The starting design was a 76-residue helical minibinder, modelled with its second and third helices lying across a surface made mostly of β-strands on the copper chaperone PCu(A)C from Ignavibacteria. All the structures and outcomes described here were predicted by computer, and none was measured in an experiment.

Target sequence: MKKLILVLFTAGLVFSQTANKTQLSINDPWIRPAAQGANSAFFFQLENKGDKADTLIAVKFAHSEVVELHETFKKENDMMGMRAVKFVAVPAKGTVVFKPRDLHIMLIGLTKDVKIGDSYELKLVFKKAGEIKTKTVVRDMPKMK

Starting binder sequence: GVEEEYEEILELVEAKSLKTAKLLEKARKEIEKYKGTPEVKKVKRKFDAIAQVMKQFGDVELSKKLVKLGEKLAKQ

The predicted pose of the binder on its target:
Amino acid sequence: MKKLILVLFTAGLVFSQTANKTQLSINDPWIRPAAQGANSAFFFQLENKGDKADTLIAVKFAHSEVVELHETFKKENDMMGMRAVKFVAVPAKGTVVFKPRDLHIMLIGLTKDVKIGDSYELKLVFKKAGEIKTKTVVRDMPKMK
Amino acid sequence: GVEEEYEEILELVEAKSLKTAKLLEKARKEIEKYKGTPEVKKVKRKFDAIAQVMKQFGDVELSKKLVKLGEKLAKQ
């Protein structure tokens, strides 16, 4: 007498979710001090450790009339100029530096005094990663010797 | 006149930055609203802020025109 043995086995399928992490880091963020009504600037290092490029398309700050992305460029006879730009590309595995006399975020028409020792939240808006908040200190640039 | 001067300056600013031109338009309206009050000083500072941006863009003459326009409008 042969019995038909139906062997049922259950295979547990563990679905590993593929995490696409945006590896954007805002390093050493700071704002120049300035009085109400004046202009200030926001500086930082933007590091992309990820495999995909992204684009900085806006910056938000609650205490200025306008926030604008600016770049320096070479004019005729090696003179330097500055202009507004709509966006800044952030290459995969790259770093973009926002520093005085270079790329920077202009904070136009402060609605309050911005003083050394104050801290503010700024929001960087990326095309792919969306909005990233950063806590930013008000300080002067260290003197260079 | 003053309004023609303003319109010329606005066109020059707009060619460099739409956002900054919109701030100038706002400041132009506000300075009329607050004319003859202490608050006009705060509005005049917006003309100075825009002038600083134009100077950083290398247009020193436009910057000077903006400062003078703000002074002229704030006095009237």
């Amino acid at each position: 007498m042969k019995k038909l043995i139906l062997v049922l086995f259950t295979a547990g399928l563990v679905f590993s979710q593929t995490a696409n992490k945006t590896q954007l880091s805002i390093n050493d963020p700071w704002i120049r001090p300035a009085a109400q009504g004046a202009n200030s600037a926001f500086f930082f290092q933007l590091e992309n450790k990820g495999d995909k490029a992204d684009t900085l398309i806006a910056v938000k700050f609650a205490h200025s009339e306008v926030v604008e992305l600016h770049e320096t460029f070479k004019k005729e006879n090696d003179m330097m100029g500055m202009r507004a730009v709509k966006f800044v590309a952030v290459p995969a595995k790259g770093t973009v530096v926002f520093k005085p006399r270079d790329l920077h975020i202009m904070l136009i028409g402060l609605t309050k005094d911005v003083k050394i020792g104050d801290s503010y939240e700024l929001k960087l808006v990326f095309k792919k990663a969306g909005e990233i908040k950063t806590k930013t200190v008000v300080r002067d640039m260290p003197k260079m010797k | 006149g003053v309004e023609e001067e303003y319109e010329e300056i606005l066109e020059l600013v707009e060619a460099k930055s739409l956002k900054t031109a919109k701030l100038l338009e706002k400041a132009r309206k506000e300075i009329e609203k607050y004319k003859g009050t202490p608050e006009v000083k705060k509005v005049k500072r917006k003309f100075d802020a825009i002038a600083q941006v134009m100077k950083q863009f290398g247009d020193v003459e436009l910057s000077k025109k903006l400062v003078k326009l703000g002074e002229k409008l704030a006095k009237q």

Binder Ser17, in the loop before helix 2, hydrogen-bonded to target Glu68. Along helix 2, Lys19 lay against target Val66 and hydrogen-bonded to the backbone of target Val67, Leu23 rested on target Glu65 and Val66, and Lys26 formed a salt bridge with Glu65.

From the binder's helix 3, Lys46 both leaned on that same glutamate and paired with its charge. Arg45 sat against target Gly37, while Gln52 and the backbone of Ala49 hydrogen-bonded to target Asn39. Further along, Val53 met target Ile108, Gln56 met target Met82, and Phe57 nestled among target His70, Met82, Arg83 and Ala84.

The first variant, Arg45→Ala, scored above the starting design. The arginine had rested on target Gly37, which the alanine only grazed. Glycine offers no charged partner, so a long, flexible cation may have cost more to hold there than its contact repaid. This variant became the current lead.

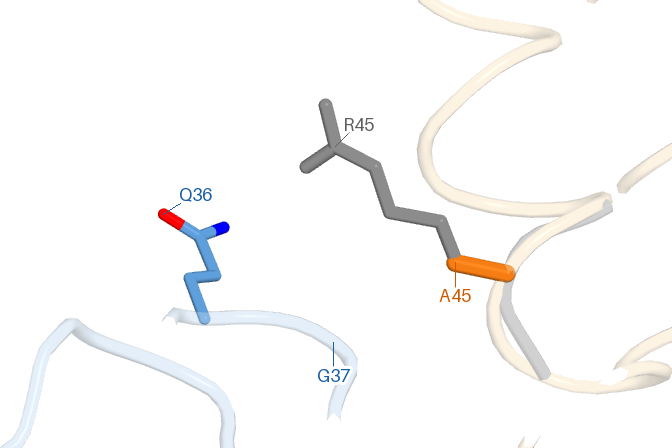
Binder Arg45→Ala beside target Gln36 and Gly37, with the old side chain in gray, the new one in orange and the target's residues in blue. These views use one predicted model apiece and draw its polar contacts as dashes; the description keeps to bonds found in a majority of the models.

With Lys16→His + Gln56→Met, the modelled interaction got stronger. Position 16, in helix 1, only brushed target Ala84 before and after. At position 56, methionine kept the glutamine's contact with target Met82 and also reached target Met106. A flexible nonpolar chain suits a pair of methionines better than a polar amide does, which makes Met56 the likelier source of the gain, although it was not tested separately. Both substitutions joined Ala45 in the current lead.

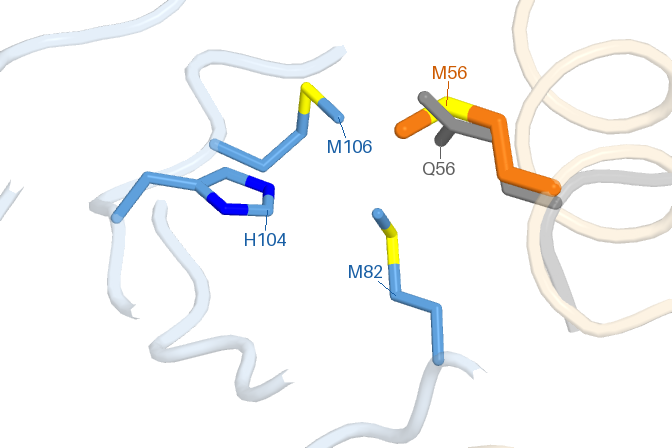
Binder Gln56→Met with target Met82, His104 and Met106.

Leu23→Asp + Lys26→Arg scored far below the current lead. The binder could no longer be placed reliably, so there were no new contacts to inspect. Leu23 had covered target Glu65 and Val66, and Lys26 had paired with Glu65. Aspartate would remove nonpolar cover and bring a like charge next to the glutamate, whereas arginine preserves the positive charge, so chemistry made the aspartate the more likely culprit.

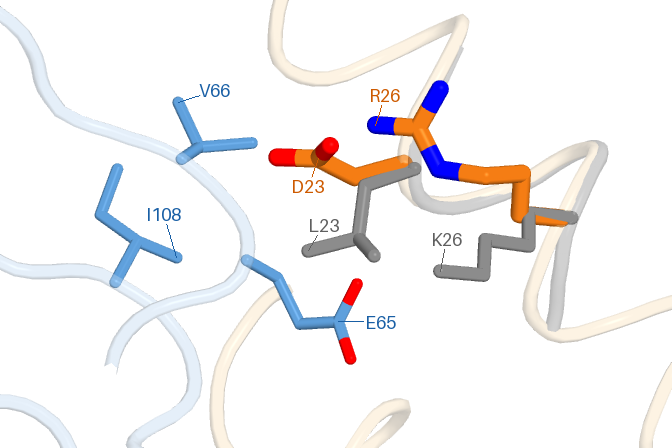
Binder Leu23→Asp + Lys26→Arg laid onto the earlier design's pose, near target Glu65, Val66 and Ile108.

The predicted effect of Ser17→Thr + Lys19→Arg was neutral. Threonine, which also has a hydroxyl, kept the hydrogen bond to target Glu68 and added packing against it. Arginine retained the bond to the target Val67 backbone but lay against Glu68 instead of Val66. Binder Thr20 also gained hydrogen bonds to Glu68, and binder Gln52 settled against target Asn39. These additional contacts brought no net benefit, and the pair was not carried forward.

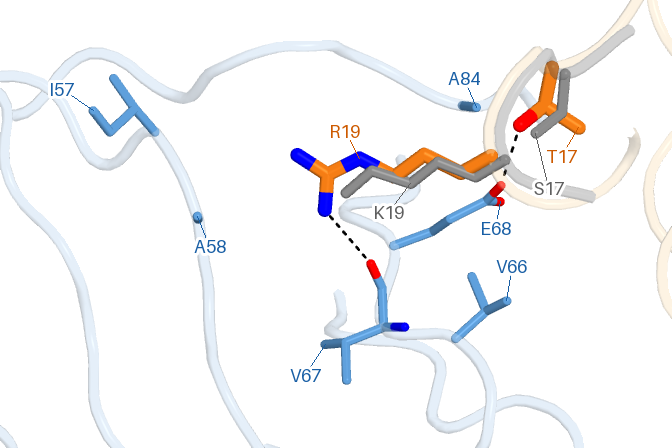
Binder Ser17→Thr + Lys19→Arg among target residues including Val66, Val67, Glu68 and Ala84.

Met56→Tyr was predicted to be very damaging. Tyrosine touched target Met82 and Met106 just as methionine had, so the contacts alone do not explain the drop. Possibly a rigid ring with a polar tip fitted this patch less comfortably than a chain that can bend around its neighbours.

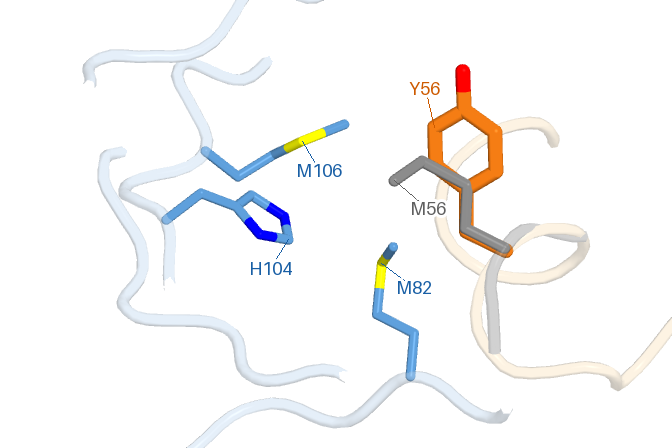
Binder Met56→Tyr next to target Met82, His104 and Met106.

The single substitution Leu23→Gln underperformed badly in silico. With the leucine that had rested on target Glu65 and Val66 replaced, no dependable binding arrangement emerged. Glutamine is uncharged and of broadly similar size, so a large loss here did not require charge repulsion. The leucine's nonpolar surface and its fit against Val66 were probably what mattered.

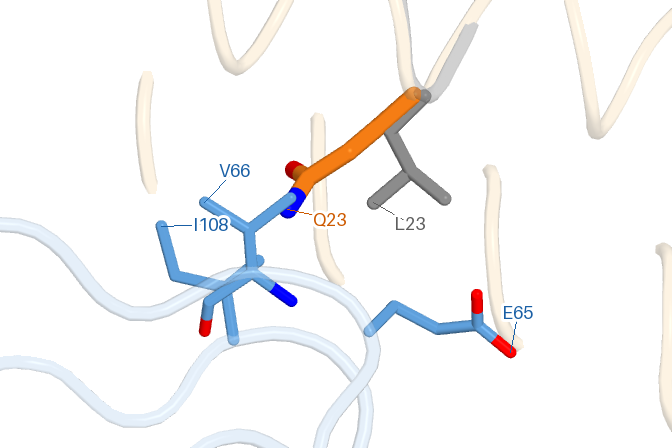
Binder Leu23→Gln superimposed on the earlier design's pose, with target Glu65, Val66 and Ile108.

Ala45→Glu + Lys46→Arg made the modelled interaction much weaker. The new glutamate only skimmed target Gln36 and Gly37, adding little to the alanine's marginal contact. Arginine kept the salt bridge to target Glu65 but lost the packing that lysine had provided there. That loss may have mattered, or the added negative charge may have competed for the neighbouring cation, and this variant cannot distinguish the two.

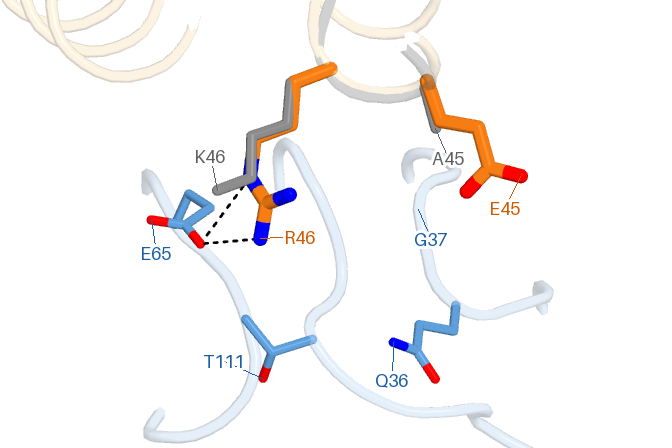
Binder Ala45→Glu + Lys46→Arg with target Gln36, Gly37, Glu65 and Thr111.

On its own, Lys26→Arg was predicted to be tolerated, scoring about level with the current lead. Either side chain formed the salt bridge to target Glu65, suggesting that charge mattered more than shape at this position. The result also pointed to Leu23→Asp as the main problem in the earlier pair. The current lead kept its lysine.

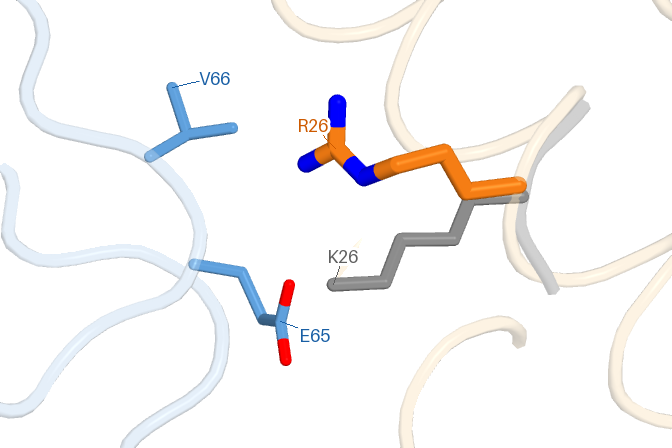
Binder Lys26→Arg alongside target Glu65 and Val66.

For Lys46→Ser + Phe57→Met, the predicted effect was strongly negative, and the binder's position became uncertain. Serine is short and uncharged, so it could not replace the lysine's salt bridge to target Glu65. Methionine is nonpolar but lacks the broad ring that had lain against target His70, Met82, Arg83 and Ala84. Either loss, or both, could account for the result.

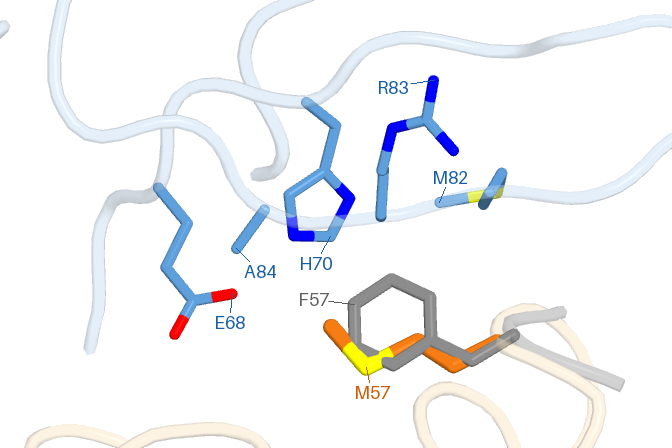
Binder Phe57→Met among target Glu68, His70, Met82, Arg83 and Ala84.

Val53→Leu + Met56→Trp scored far below the current lead. Leucine still met target Ile108, and tryptophan kept the contacts with target Met82 and Met106 while extending to Asn39. Nearby, however, binder Phe57 lost its contact with target Ala84. Enlarging two side chains on the same helix face may have crowded this region. That would agree with the tyrosine result at position 56, though the leucine could share the blame.

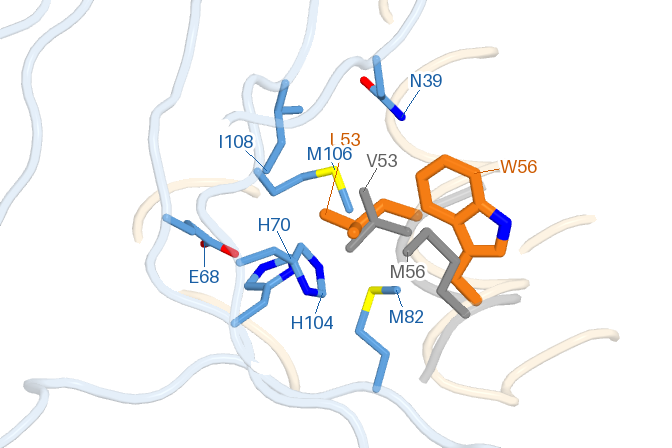
Binder Val53→Leu + Met56→Trp with target residues including Asn39, Met82, Met106 and Ile108.

The variant carrying Leu23→Ile + Lys46→Ser underperformed by a wide margin in silico and gave no trustworthy model of the complex. Both original residues had touched target Glu65. Isoleucine is as nonpolar as leucine, but branches closer to the backbone and might fit differently against target Val66. Since Lys46→Ser had already appeared in a heavy loss, this was no clear verdict on isoleucine itself.

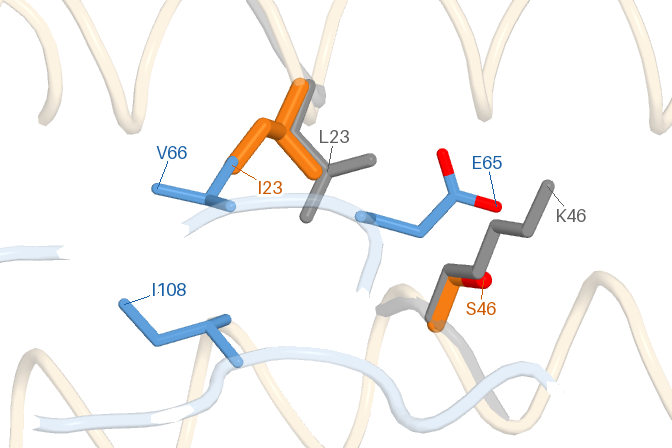
Binder Leu23→Ile + Lys46→Ser placed on the earlier design's pose, beside target Glu65, Val66 and Ile108.

Leu23→Glu + Ala45→Gly was predicted to be severely damaging, leaving the binding geometry unresolved. Glutamate would put an acid next to target Glu65, where leucine had offered a nonpolar surface. Glycine gave up only a faint contact with target Gly37, but it also tends to destabilize helices. Given the glutamine result, the substitution at position 23 may have been enough by itself.

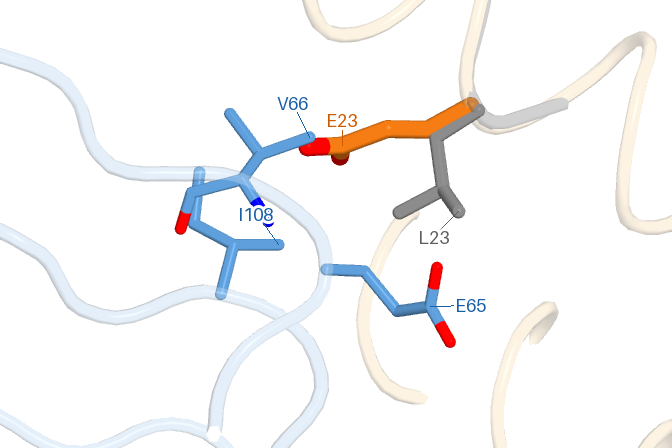
Binder Leu23→Glu overlaid on the earlier design's pose, with target Glu65, Val66 and Ile108.

The modelled interaction became far weaker with Ala45→Phe + Ala49→Leu, and no convincing placement was found. Ala45 had been at the edge of contact with target Gly37, and the backbone of Ala49 had hydrogen-bonded to target Asn39. Such a bond brings the helix itself close to the target, so larger side chains at either position may have pushed the surfaces apart.

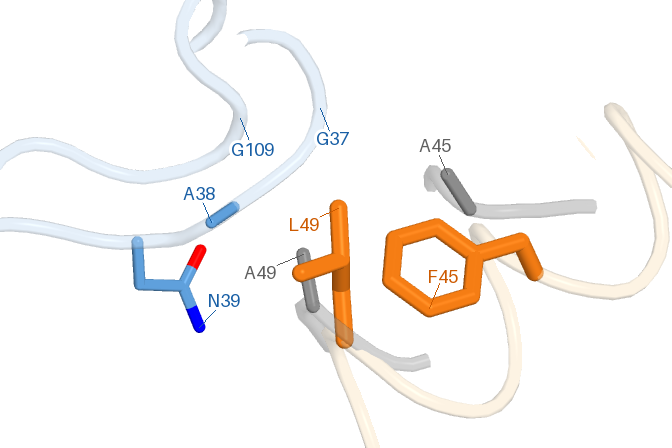
Binder Ala45→Phe + Ala49→Leu near target Gly37, Ala38, Asn39 and Gly109.

Thr20→Leu + Asp48→Asn outperformed the current lead in silico. Threonine had only grazed target Glu68 and Ile108, whereas leucine settled against target Val66 and Ile108. It thereby linked the nonpolar spots already touched by binder Leu23 and Val53. Position 48 had no consistent target contact in either form, so the leucine is the more plausible contributor, though removing a negative charge might also have helped. Both substitutions were carried into the current lead.

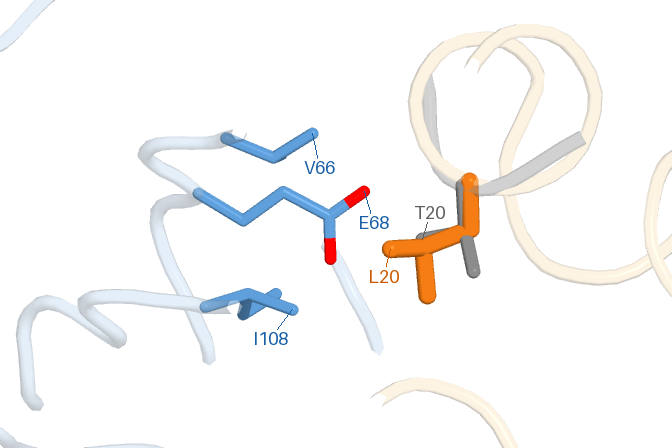
Binder Thr20→Leu with target Val66, Glu68 and Ile108.

Against that updated lead, Ser17→Arg + Lys42→Gly had a strongly negative predicted effect, and the complex could not be modelled with any certainty. Ser17 had hydrogen-bonded to target Glu68, while Lys42 had only brushed target Gln36. Arginine complements a glutamate in charge, but may have been too long for a place occupied by serine. Glycine could also have loosened helix 3.

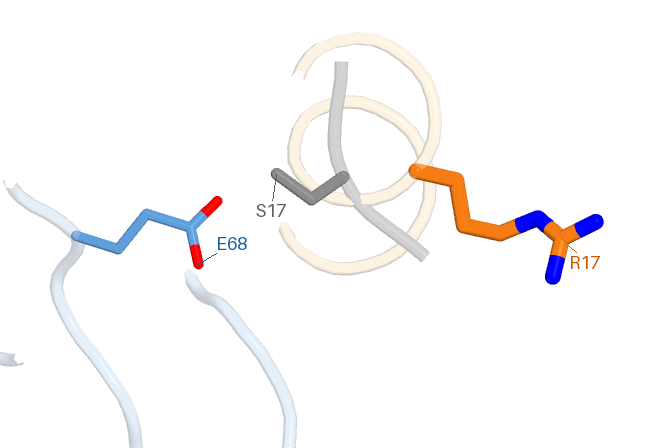
Binder Ser17→Arg laid onto the earlier design's pose, next to target Glu68.

Ser17→Gly + Ala49→Tyr scored far below the current lead, with no well-defined position on the target. Glycine removed the hydroxyl available to target Glu68, and tyrosine introduced a large ring where the helix approached target Asn39. A lost hydrogen bond and crowding are both reasonable explanations, but neither was isolated.

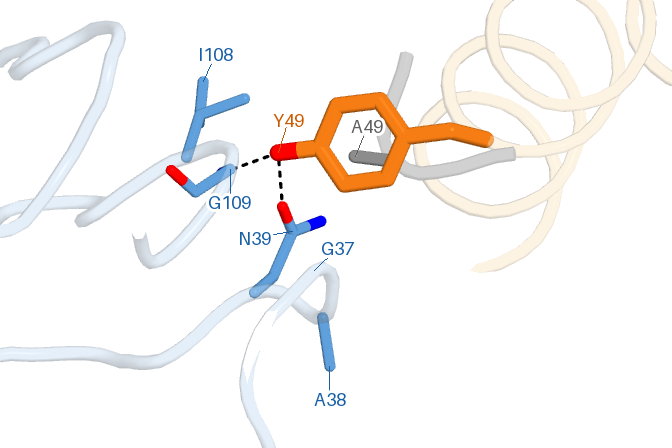
Binder Ala49→Tyr among target Gly37, Ala38, Asn39, Ile108 and Gly109.

Combining Ala49→Met + Phe57→Thr weakened the modelled interaction greatly and left the binder without a reliable placement. Threonine is probably too small to span the target surface from His70 to Ala84 as phenylalanine had. Methionine added bulk near target Asn39, making it another larger residue at position 49 to accompany a heavy loss, again alongside a second substitution.

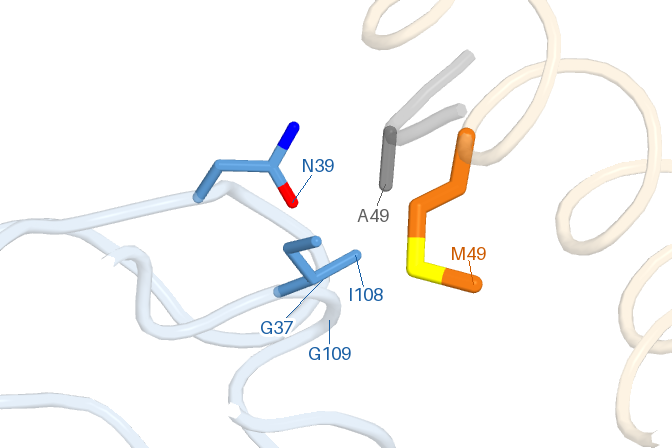
Binder Ala49→Met beside target Gly37, Asn39, Ile108 and Gly109.

Lys19→Ile + Leu23→His was predicted to be highly damaging. Isoleucine, whose side chain cannot donate a hydrogen bond, lost the link to the target Val67 backbone and only skimmed Val66 and Glu68. Histidine still lay on target Glu65 and Val66, but binder Leu20 lost its contact with Val66, and binder Lys26 lost its salt bridge to Glu65. Together the substitutions appear to have disturbed how helix 2 sat on the strand.

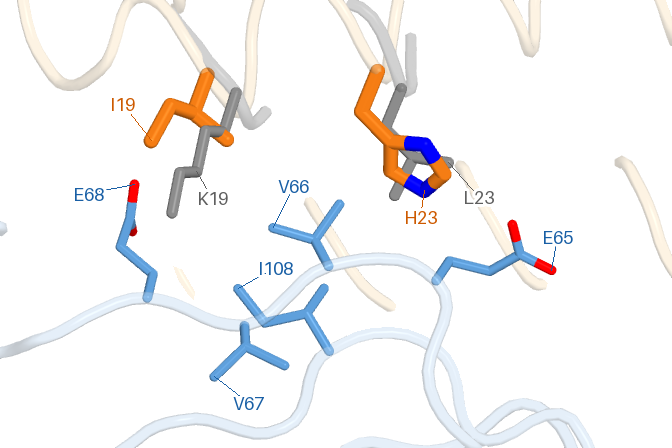
Binder Lys19→Ile + Leu23→His with target Glu65, Val66, Val67, Glu68 and Ile108.

The best design overall carried Lys16→His + Thr20→Leu + Arg45→Ala + Asp48→Asn + Gln56→Met. It scored far above the starting design, and its interface was predicted with confidence.

Final binder sequence: GVEEEYEEILELVEAHSLKLAKLLEKARKEIEKYKGTPEVKKVKAKFNAIAQVMKMFGDVELSKKLVKLGEKLAKQ

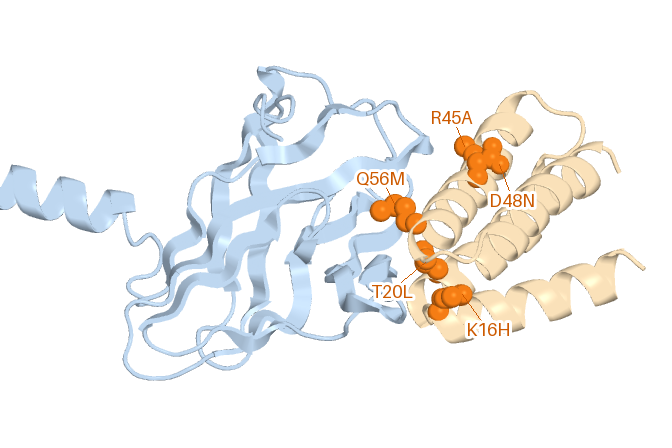
The whole final complex, with the target in pale blue, the binder in pale orange and the side chains that differ from the start as orange spheres.

For this target, the predictions favor a closely fitted nonpolar face on the binder: Leu20 and Leu23 over target Val66, Leu20 and Val53 on target Ile108, a flexible Met56 against target Met82 and Met106, and the Phe57 ring by target His70 and Met82 through Ala84. Around that face, they favor positive charges toward target Glu65, with lysine at binder position 46 and either lysine or arginine at 26. They also favor retaining a small hydroxyl residue at 17 for target Glu68 and lysine or arginine at 19 for the target Val67 backbone. Where helix 3 passes target Gly37 and Asn39, alanine suited positions 45 and 49, while Gln52, which was never varied, kept its hydrogen bond to Asn39.

The clearest things to avoid, each supported by a single substitution, are a polar replacement for binder Leu23 and a bulky aromatic such as tyrosine at 56. Paired substitutions also argue, less directly, against enlarging Ala49, replacing Lys46 or Phe57, and giving up the hydrogen bonds at 17 and 19.